Substitutions in a minibinder against a transcriptional regulator

The target is a transcriptional regulator, or possibly one domain of it: MCVQSDIYTNKRNKKQKKRSKKKMKKETLKQLEIETKACKHYAERAREKAKEGNISAAIDLLDIAQTAKTCADRAHEELWKVTNGKLNDKEFKTFAEAETLNAAIQKAYQAIKAARK

The starting minibinder is: SVFANIESIFEAHAGATSPAVLQKAKKIADRRADDQAEEIKSSGLTEEAREFIESLIEEAESLRGTKISNEVIDSIIEFLKKILSLL

Computed backbone of the complex, before any changes:
């Protein structure tokens, strides 16, 4: 009775855990994609505004880009944890895009610095 | 320009597809509304600015039903109405 009950319960719990983990992976990947795109967009626009001489707009846009990067970094860490570091092709591609965010932020920051001189 | 903060806020909202990003844009808009109203009042162009801002609200309302979310449109209109209230 205990052995069969434990086996049956354990099988059902593994299925529910697997479905919950799959849903969390999908939601986390979508979050990473959204925040990565947002960060790149706002960093790019911040750099453009700095080159036009609109420093106030550039600073605001860079602030938004940094907020998106913070969210992307959290999603990146969660996805790495949920996948146990074993990424499928889609997840790997999304990680590769996310790795460009620091460079995008730095380009915008440097453009603002240059415009202020 | 007297209206630089209005342009900045429209730009800040343009890509707001993430809740955290939109919330940040709203906070910036709230701060920039104060700056914008003060700049308009010190310029002596209050009535001209009021008419311009009212026309921008009408334009933003005309964007409903497009691909731009109602939440983004509502945020932009809230910003413009705040400027009007401070004039």
């Amino acid at each position: 009775m205990c052995v069969q009950s434990d086996i049956y319960t354990n099988k059902r719990n593994k299925k529910q855990k697997k479905r919950s983990k799959k849903k969390m992976k999908k939601e986390t990947l979508k979050q990473l994609e959204i925040e990565t795109k947002a960060c790149k967009h706002y960093a790019e626009r911040a750099r453009e505004k700095a080159k036009e001489g609109n420093i106030s707009a550039a600073i605001d846009l860079l602030d938004i880009a940094q907020t998106a990067k913070t969210c992307a970094d959290r999603a990146h860490e969660e996805l790495w944890k949920v996948t146990n570091g074993k990424l499928n092709d889609k997840e790997f591609k999304t990680f590769a895009e996310a790795e460009t965010l620091n460079a995008a932020i730095q380009k915008a920051y440097q453009a603002i610095k240059a415009a202020r001189k | 320009s007297v209206f630089a903060n209005i342009e900045s806020i429209f730009e800040a909202h343009a890509g707001a597809t993430s809740p955290a990003v939109l919330q940040k844009a709203k906070k910036i808009a709230d701060r920039r509304a104060d700056d914008q109203a003060e700049e308009i009042k010190s310029s002596g162009l209050t009535e001209e600015a009021r008419e311009f801002i009212e026309s921008l609200i009408e334009e933003a309302e005309s964007l409903r039903g497009t691909k731009i979310s109602n939440e983004v449109i509502d945020s932009i209109i809230e910003f413009l109405k705040k400027i009007l209230s401070l004039l």

Every structure and outcome here is computed rather than measured, with each verdict resting on how a predicted interface scores.

1. The binder substitutions H13F+S18Y give a candidate that is inferior by the score to the starting design, which remains the reference. The binder's loop residue S18 hydrogen bonds to target E35, whereas tyrosine lies against target Q31, I34 and E35 without that bond. F13, in binder helix 1, only grazes target Y42. Trading a compact polar contact for a bulky ring may be the cost, although the two substitutions are not separated here.

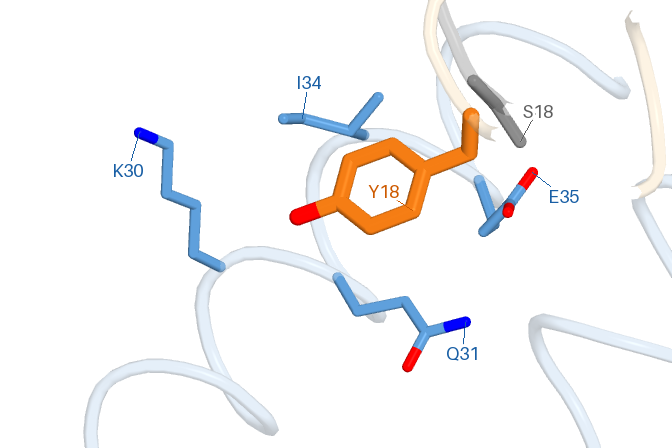
S18Y is shown with the old side chain in gray, the new one in orange, and target K30, Q31, I34 and E35 in blue. In every panel, a dashed line is a polar contact in that particular model; the description keeps to bonds found in a majority of the models.

2. A12V+V21W is far inferior by the score and is dropped. In the reference, A12 in binder helix 1 makes a backbone hydrogen bond to target Y42, and V21 in helix 2 nestles against target Y42, I64 and A68. The candidate has no reliably predicted binding position. Tryptophan plausibly overfills the space that valine occupies, but A12V could contribute too.

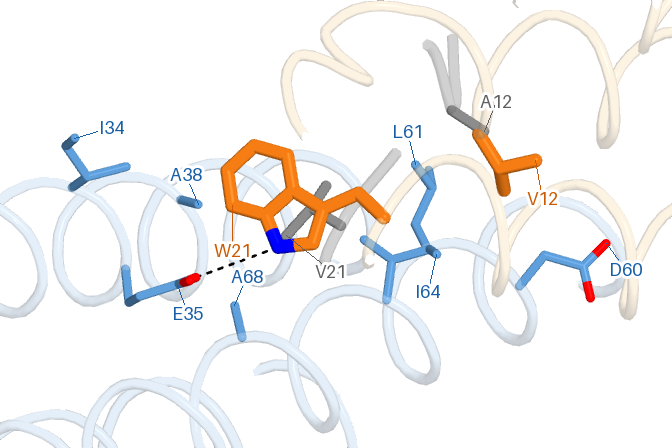
V21W and A12V are shown with target I34, E35, A38, D60, L61, I64 and A68.

3. With G15A alone, the candidate is superior by the score and becomes the reference. G15, at the end of binder helix 1, has a backbone hydrogen bond to target Y42, while alanine rests against target H41 instead. Binder R32 also gains a hydrogen bond to the backbone of target S56. The added methyl group may help by supplying contact surface or by steadying the helix, since alanine is less flexible than glycine.

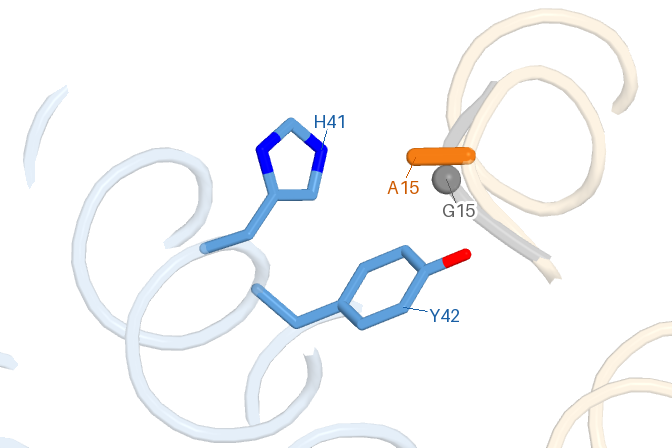
G15A is shown beside target H41 and Y42.

4. A25I+F52A is superior by the score, and both substitutions are carried forward. A25 in binder helix 2 has no lasting target contact, but isoleucine reaches target I64, pairing two hydrophobic side chains. Binder A15 gains packing against target Y42, the salt bridge to target K49 passes from binder E7 to E11, and binder R32 loses its bond to the target S56 backbone. Position 52 in binder helix 3 makes no steady contact either way, so I25 is the likelier cause, though it is not isolated.

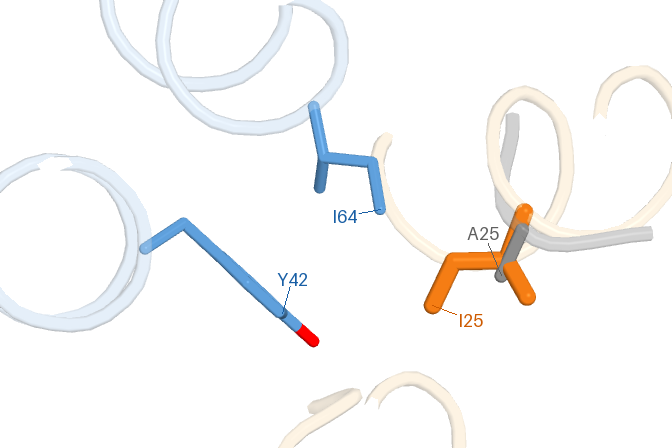
A25I is shown with target Y42 and I64.

5. A49G proves inferior by the score, so the reference stands. Neither residue at this position in binder helix 3 holds a contact with the target, and the contacts do not explain the result. Glycine may simply make the helix less stable.

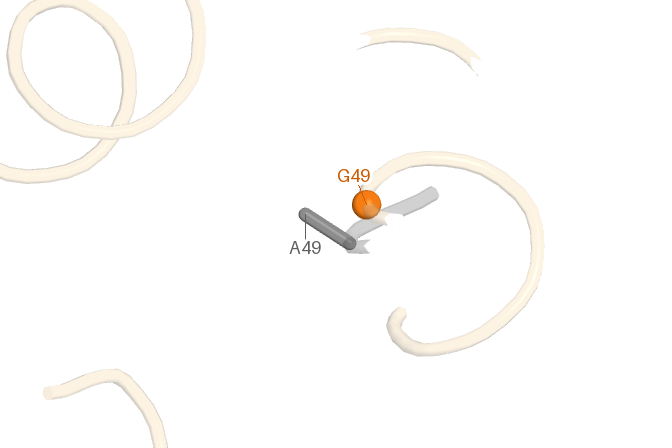
A49G is shown with the old binder laid onto the new pose and no target residue near enough to draw.

6. R32Y leaves the score about level and is not adopted. R32 in binder helix 2 hydrogen bonds to target S56 and forms a salt bridge with target D60. Tyrosine lies against D60 and hydrogen bonds to it, while binder E11 loses its salt bridge to target K49. A neutral hydrogen bond donor with some packing surface can apparently stand in for the charge.

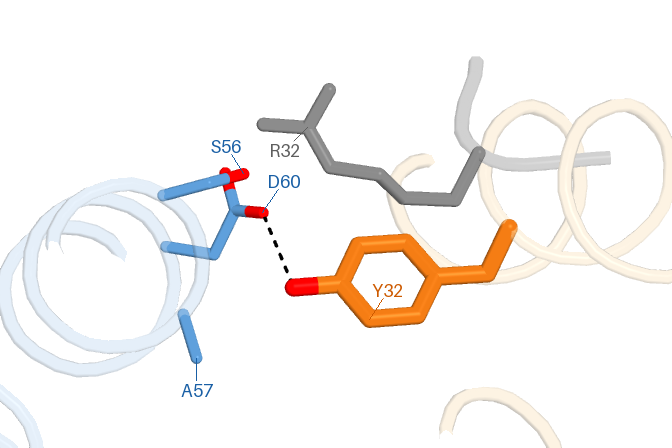
R32Y is shown with target S56, A57 and D60.

7. By the score, S18L is far inferior, and serine stays. Leucine has no hydroxyl to reproduce the hydrogen bond from the binder loop to target E35, and the complex can no longer be modelled with confidence. Together with the S18Y candidate, this suggests that the site needs a small polar residue, though size and hydrogen bonding cannot be told apart.

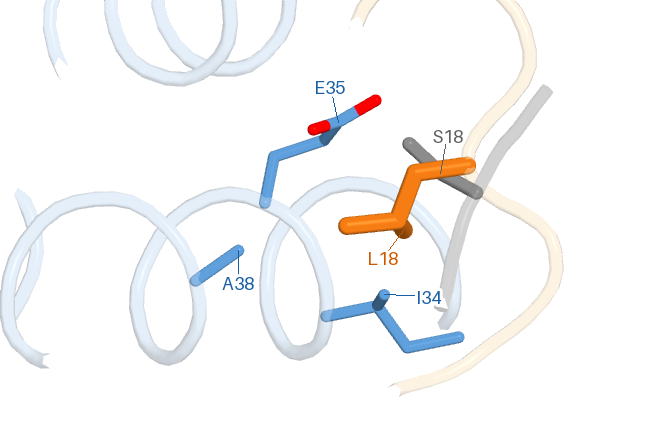
S18L is shown near target I34, E35 and A38.

8. A20K+R31F scores about the same as the reference, which is kept. In binder helix 2, A20 only brushes target T67 and C71, whereas the longer lysine settles against C71. Further along that helix, phenylalanine gives up the salt bridge from R31 to target D60 and finds no steady replacement. Either the gain offsets the loss or neither matters much.

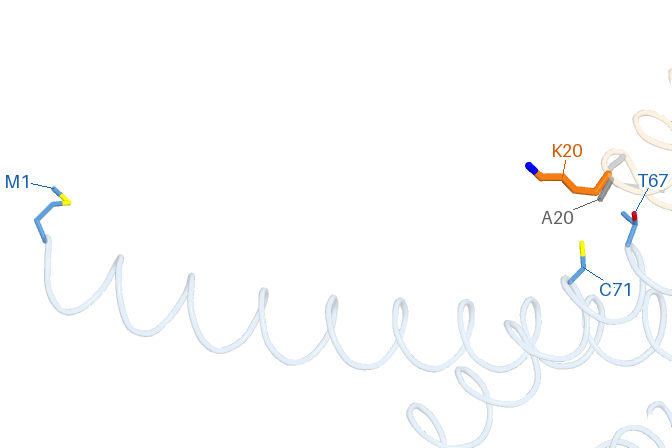
A20K is shown with target M1, T67 and C71.

9. A16V makes no real difference to the score and is set aside. The binder's loop residue A16 has a backbone hydrogen bond to target Y42, while valine only skims that residue. Binder R32 regains its bond to the target S56 backbone, which may compensate. The larger side chain finds little extra to pack against.

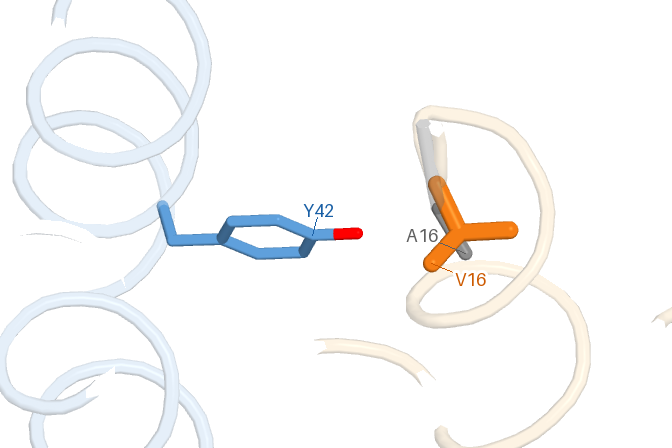
A16V is shown beside target Y42.

10. H13F+T17K is superior by the score and becomes the reference. Position 13 in binder helix 1 has no steady target contact before or after. In the binder loop, T17 lightly touches target I34 and A38, and K17 only I34. The clearer changes lie elsewhere: binder N5 gains hydrogen bonds to target N54 and S56, binder E11 loses its salt bridge to target K49, and binder A15 loses its packing against target H41 and Y42. Helix 1 may be settling differently, but the direct contacts do not explain the gain, and neither substitution can take sole credit.

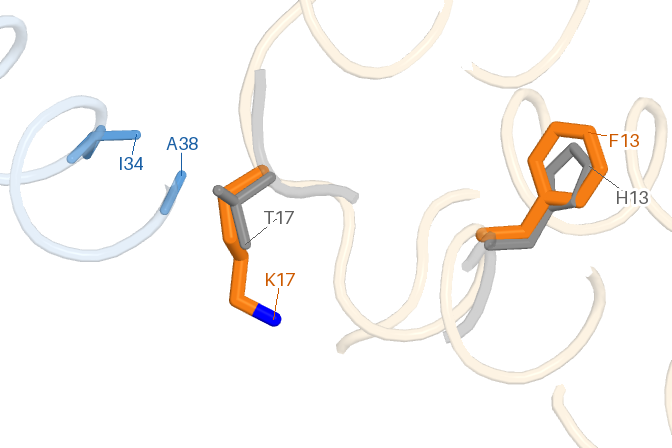
T17K and H13F are shown with target I34 and A38.

11. The candidate carrying A15W+R32K is inferior by the score and is discarded. Where binder A15 now just grazes target H41 and Y42, tryptophan spreads across target K37, H41 and Y42, with a hydrogen bond to H41 and a backbone hydrogen bond to Y42. Binder K32 keeps the salt bridge to target D60 and adds a hydrogen bond to target S56. However, binder N5 loses its bonds to target N54 and S56, so richer local contacts may come at the expense of the other end of helix 1.

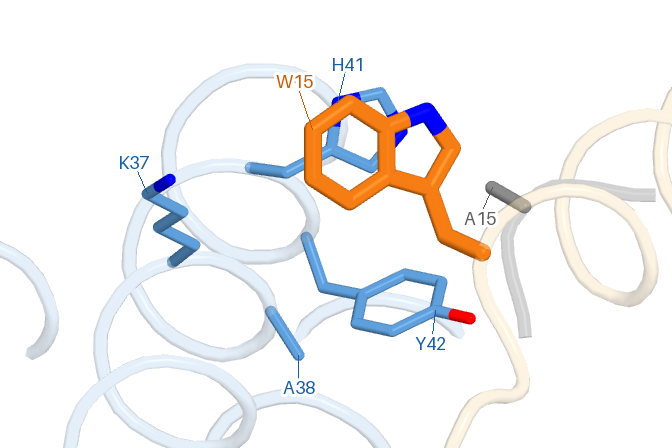
A15W is shown with target K37, A38, H41 and Y42.

12. K17T+I25A, which restores two starting residues, is far inferior by the score, and the reference is unchanged. Binder position 17 only brushes target I34 either way, but shortening I25 removes most of its contact with target I64. Binder N5 again loses its hydrogen bonds, while binder A15 recovers packing against target H41 and Y42 and gains a backbone bond to Y42. The result supports a role for hydrophobic packing by I25, although losing K17 may share the blame.

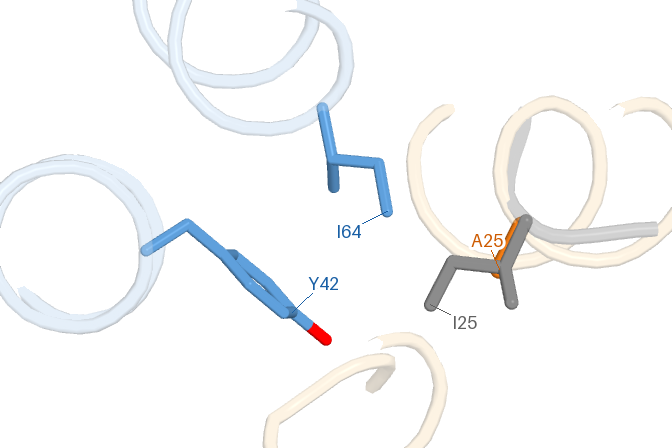
I25A is shown with target Y42 and I64.

13. K24R+R31G is on a par with the reference by the score and is not retained. K24 in binder helix 2 lies along target D63, I64 and T67 and forms a salt bridge with D63. Arginine preserves that bridge and the T67 contact, suggesting that either positive side chain can serve. Binder G31 loses the bridge to target D60, and binder A15 gains packing against target Y42. As in candidate 8, R31 appears dispensable.

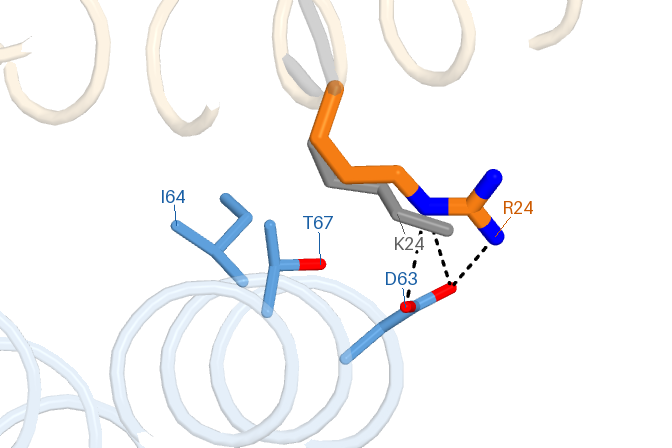
K24R is shown with target D63, I64 and T67.

14. The score hardly moves with N5H+I68V, so the reference stays. Near the start of binder helix 1, histidine keeps the hydrogen bond to target S56, exchanges target N54 for D60 as a partner, and sits against target S56 and A57. It seems to be a workable polar alternative to asparagine. The binder's loop position 68 has no lasting target contact with either side chain.

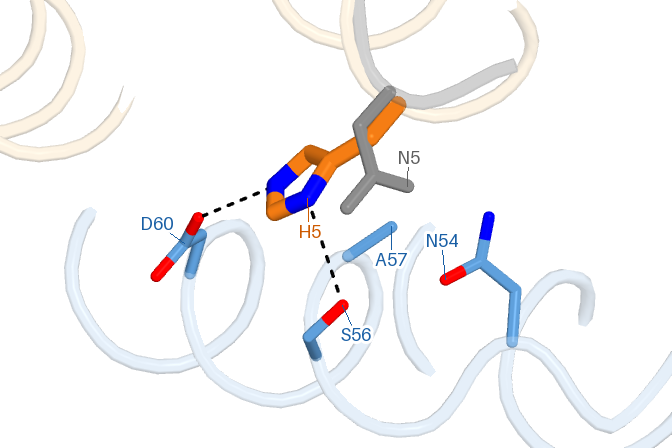
N5H is shown with target N54, S56, A57 and D60.

15. A15E+Q23K roughly ties with the reference by the score and is not carried forward. In place of alanine's light touch, binder E15 packs against and hydrogen bonds to target H41 and forms a salt bridge with target R45. Position 23 in binder helix 2 makes no steady contact in either form. The new polar contacts may only repay the cost of taking glutamate partly out of water.

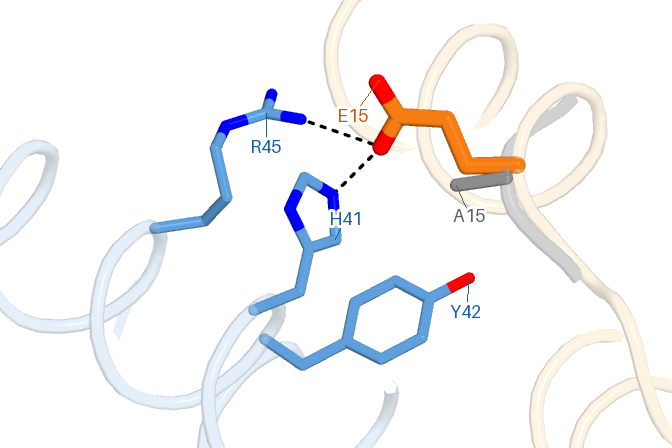
A15E is shown with target H41, Y42 and R45.

16. A12V+R32K comes out inferior by the score and is dropped. Binder V12 keeps the backbone hydrogen bond to target Y42, and binder K32 keeps the bridge to target D60 while adding a bond to target S56. Binder A15 packs against target H41 and Y42 again, but binder N5 loses its hydrogen bonds. Branched valine may disturb the seating of helix 1, although R32K also appears in candidate 11, with the same loss at N5, and could be responsible.

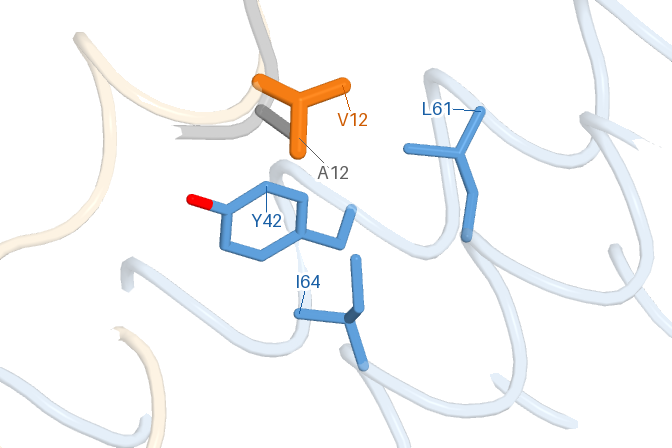
A12V is shown with target Y42, L61 and I64.

17. With A15G+I68V the score is essentially unchanged, and the reference holds. Binder A15 grazes target H41 and Y42, glycine grazes only Y42, and binder position 68 still has no steady contact. The contrast with candidate 3 suggests that alanine's value depends on context: with its packing already lost in candidate 10, removing the methyl group may cost little.

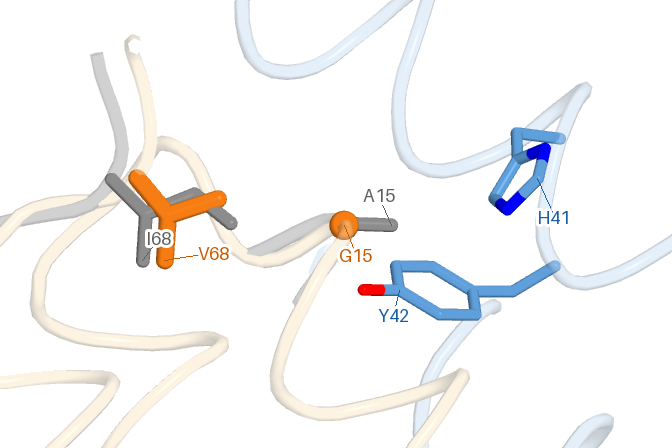
A15G and I68V are shown with target H41 and Y42.

18. N5E+A12R is inferior by the score and is not kept. Binder R12 retains the backbone bond to target Y42 and adds a salt bridge to target D60 and packing against target L61, while binder R31 loses its own bridge to D60. Binder E5 bonds to target N54 but no longer to S56. Elsewhere, binder I25 gains contact with target Y42, and binder R32 a hydrogen bond to target S56. Arginine may merely displace an existing charge pair, and glutamate may be unwelcome near the acidic D60, but neither effect is isolated.

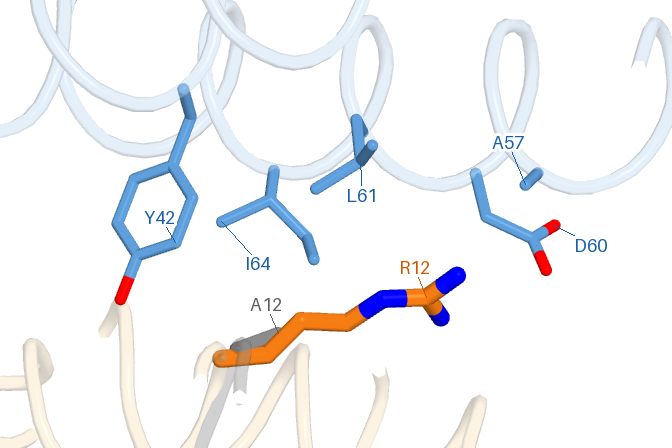
A12R is shown with target Y42, A57, D60, L61 and I64.

19. I25F is far inferior by the score, so isoleucine stays. Binder I25 fits against target I64, whereas the phenylalanine candidate yields no dependable model of the complex. Read alongside the alanine variants, this suggests a narrow size window in which alanine scarcely reaches the target and a rigid aromatic ring is too bulky.

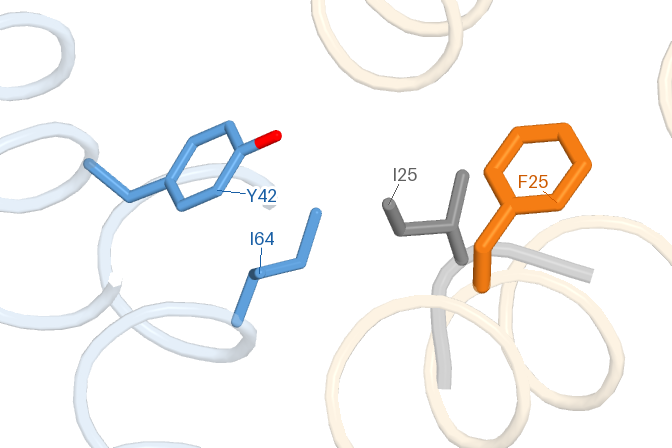
I25F is shown with target Y42 and I64.

The best design overall is candidate 10, which carries H13F+G15A+T17K+A25I+F52A. It is far superior to the starting design by the score, and its interface is predicted with confidence. Its sequence is: SVFANIESIFEAFAAAKSPAVLQKIKKIADRRADDQAEEIKSSGLTEEAREAIESLIEEAESLRGTKISNEVIDSIIEFLKKILSLL

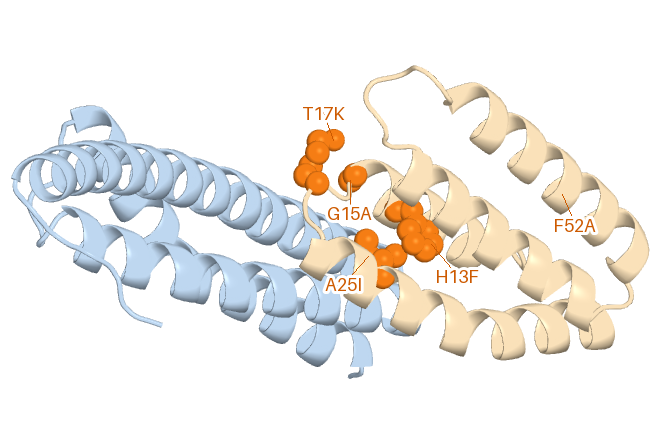
The whole final complex is shown with the target in pale blue, the binder in pale orange, and the side chains that differ from the start as orange spheres.

Against this target, the predictions favor a binder whose helix 2 presents medium-sized aliphatic side chains: V21 against target Y42 and A68, I25 against target I64, and I28 against target D60 and I64. Positive residues complement the nearby acids, with binder K24 meeting target D63 and binder R31 and R32 meeting target D60. These charged positions are more forgiving, since candidates with R24, with Y32 or without R31 score about level.

On helix 1 and the following loop, the favored design has a small polar S18 for target E35, a hydrogen bonding residue such as asparagine or histidine at position 5 for target S56, and E11 paired with target R45. Binder A12 and A16 make backbone hydrogen bonds to target Y42. Position 12 seems best left small, though its larger replacements all come with a second substitution. Binder position 15 accepts alanine, glycine or glutamate in the final background.

The predictions argue against bulky residues at binder position 18, phenylalanine at 25 and glycine at 49 in helix 3, and less directly against alanine at 25 and tryptophan at 15 or 21. They favor a close fit that preserves the existing hydrogen bonds over simply adding contacts with larger side chains.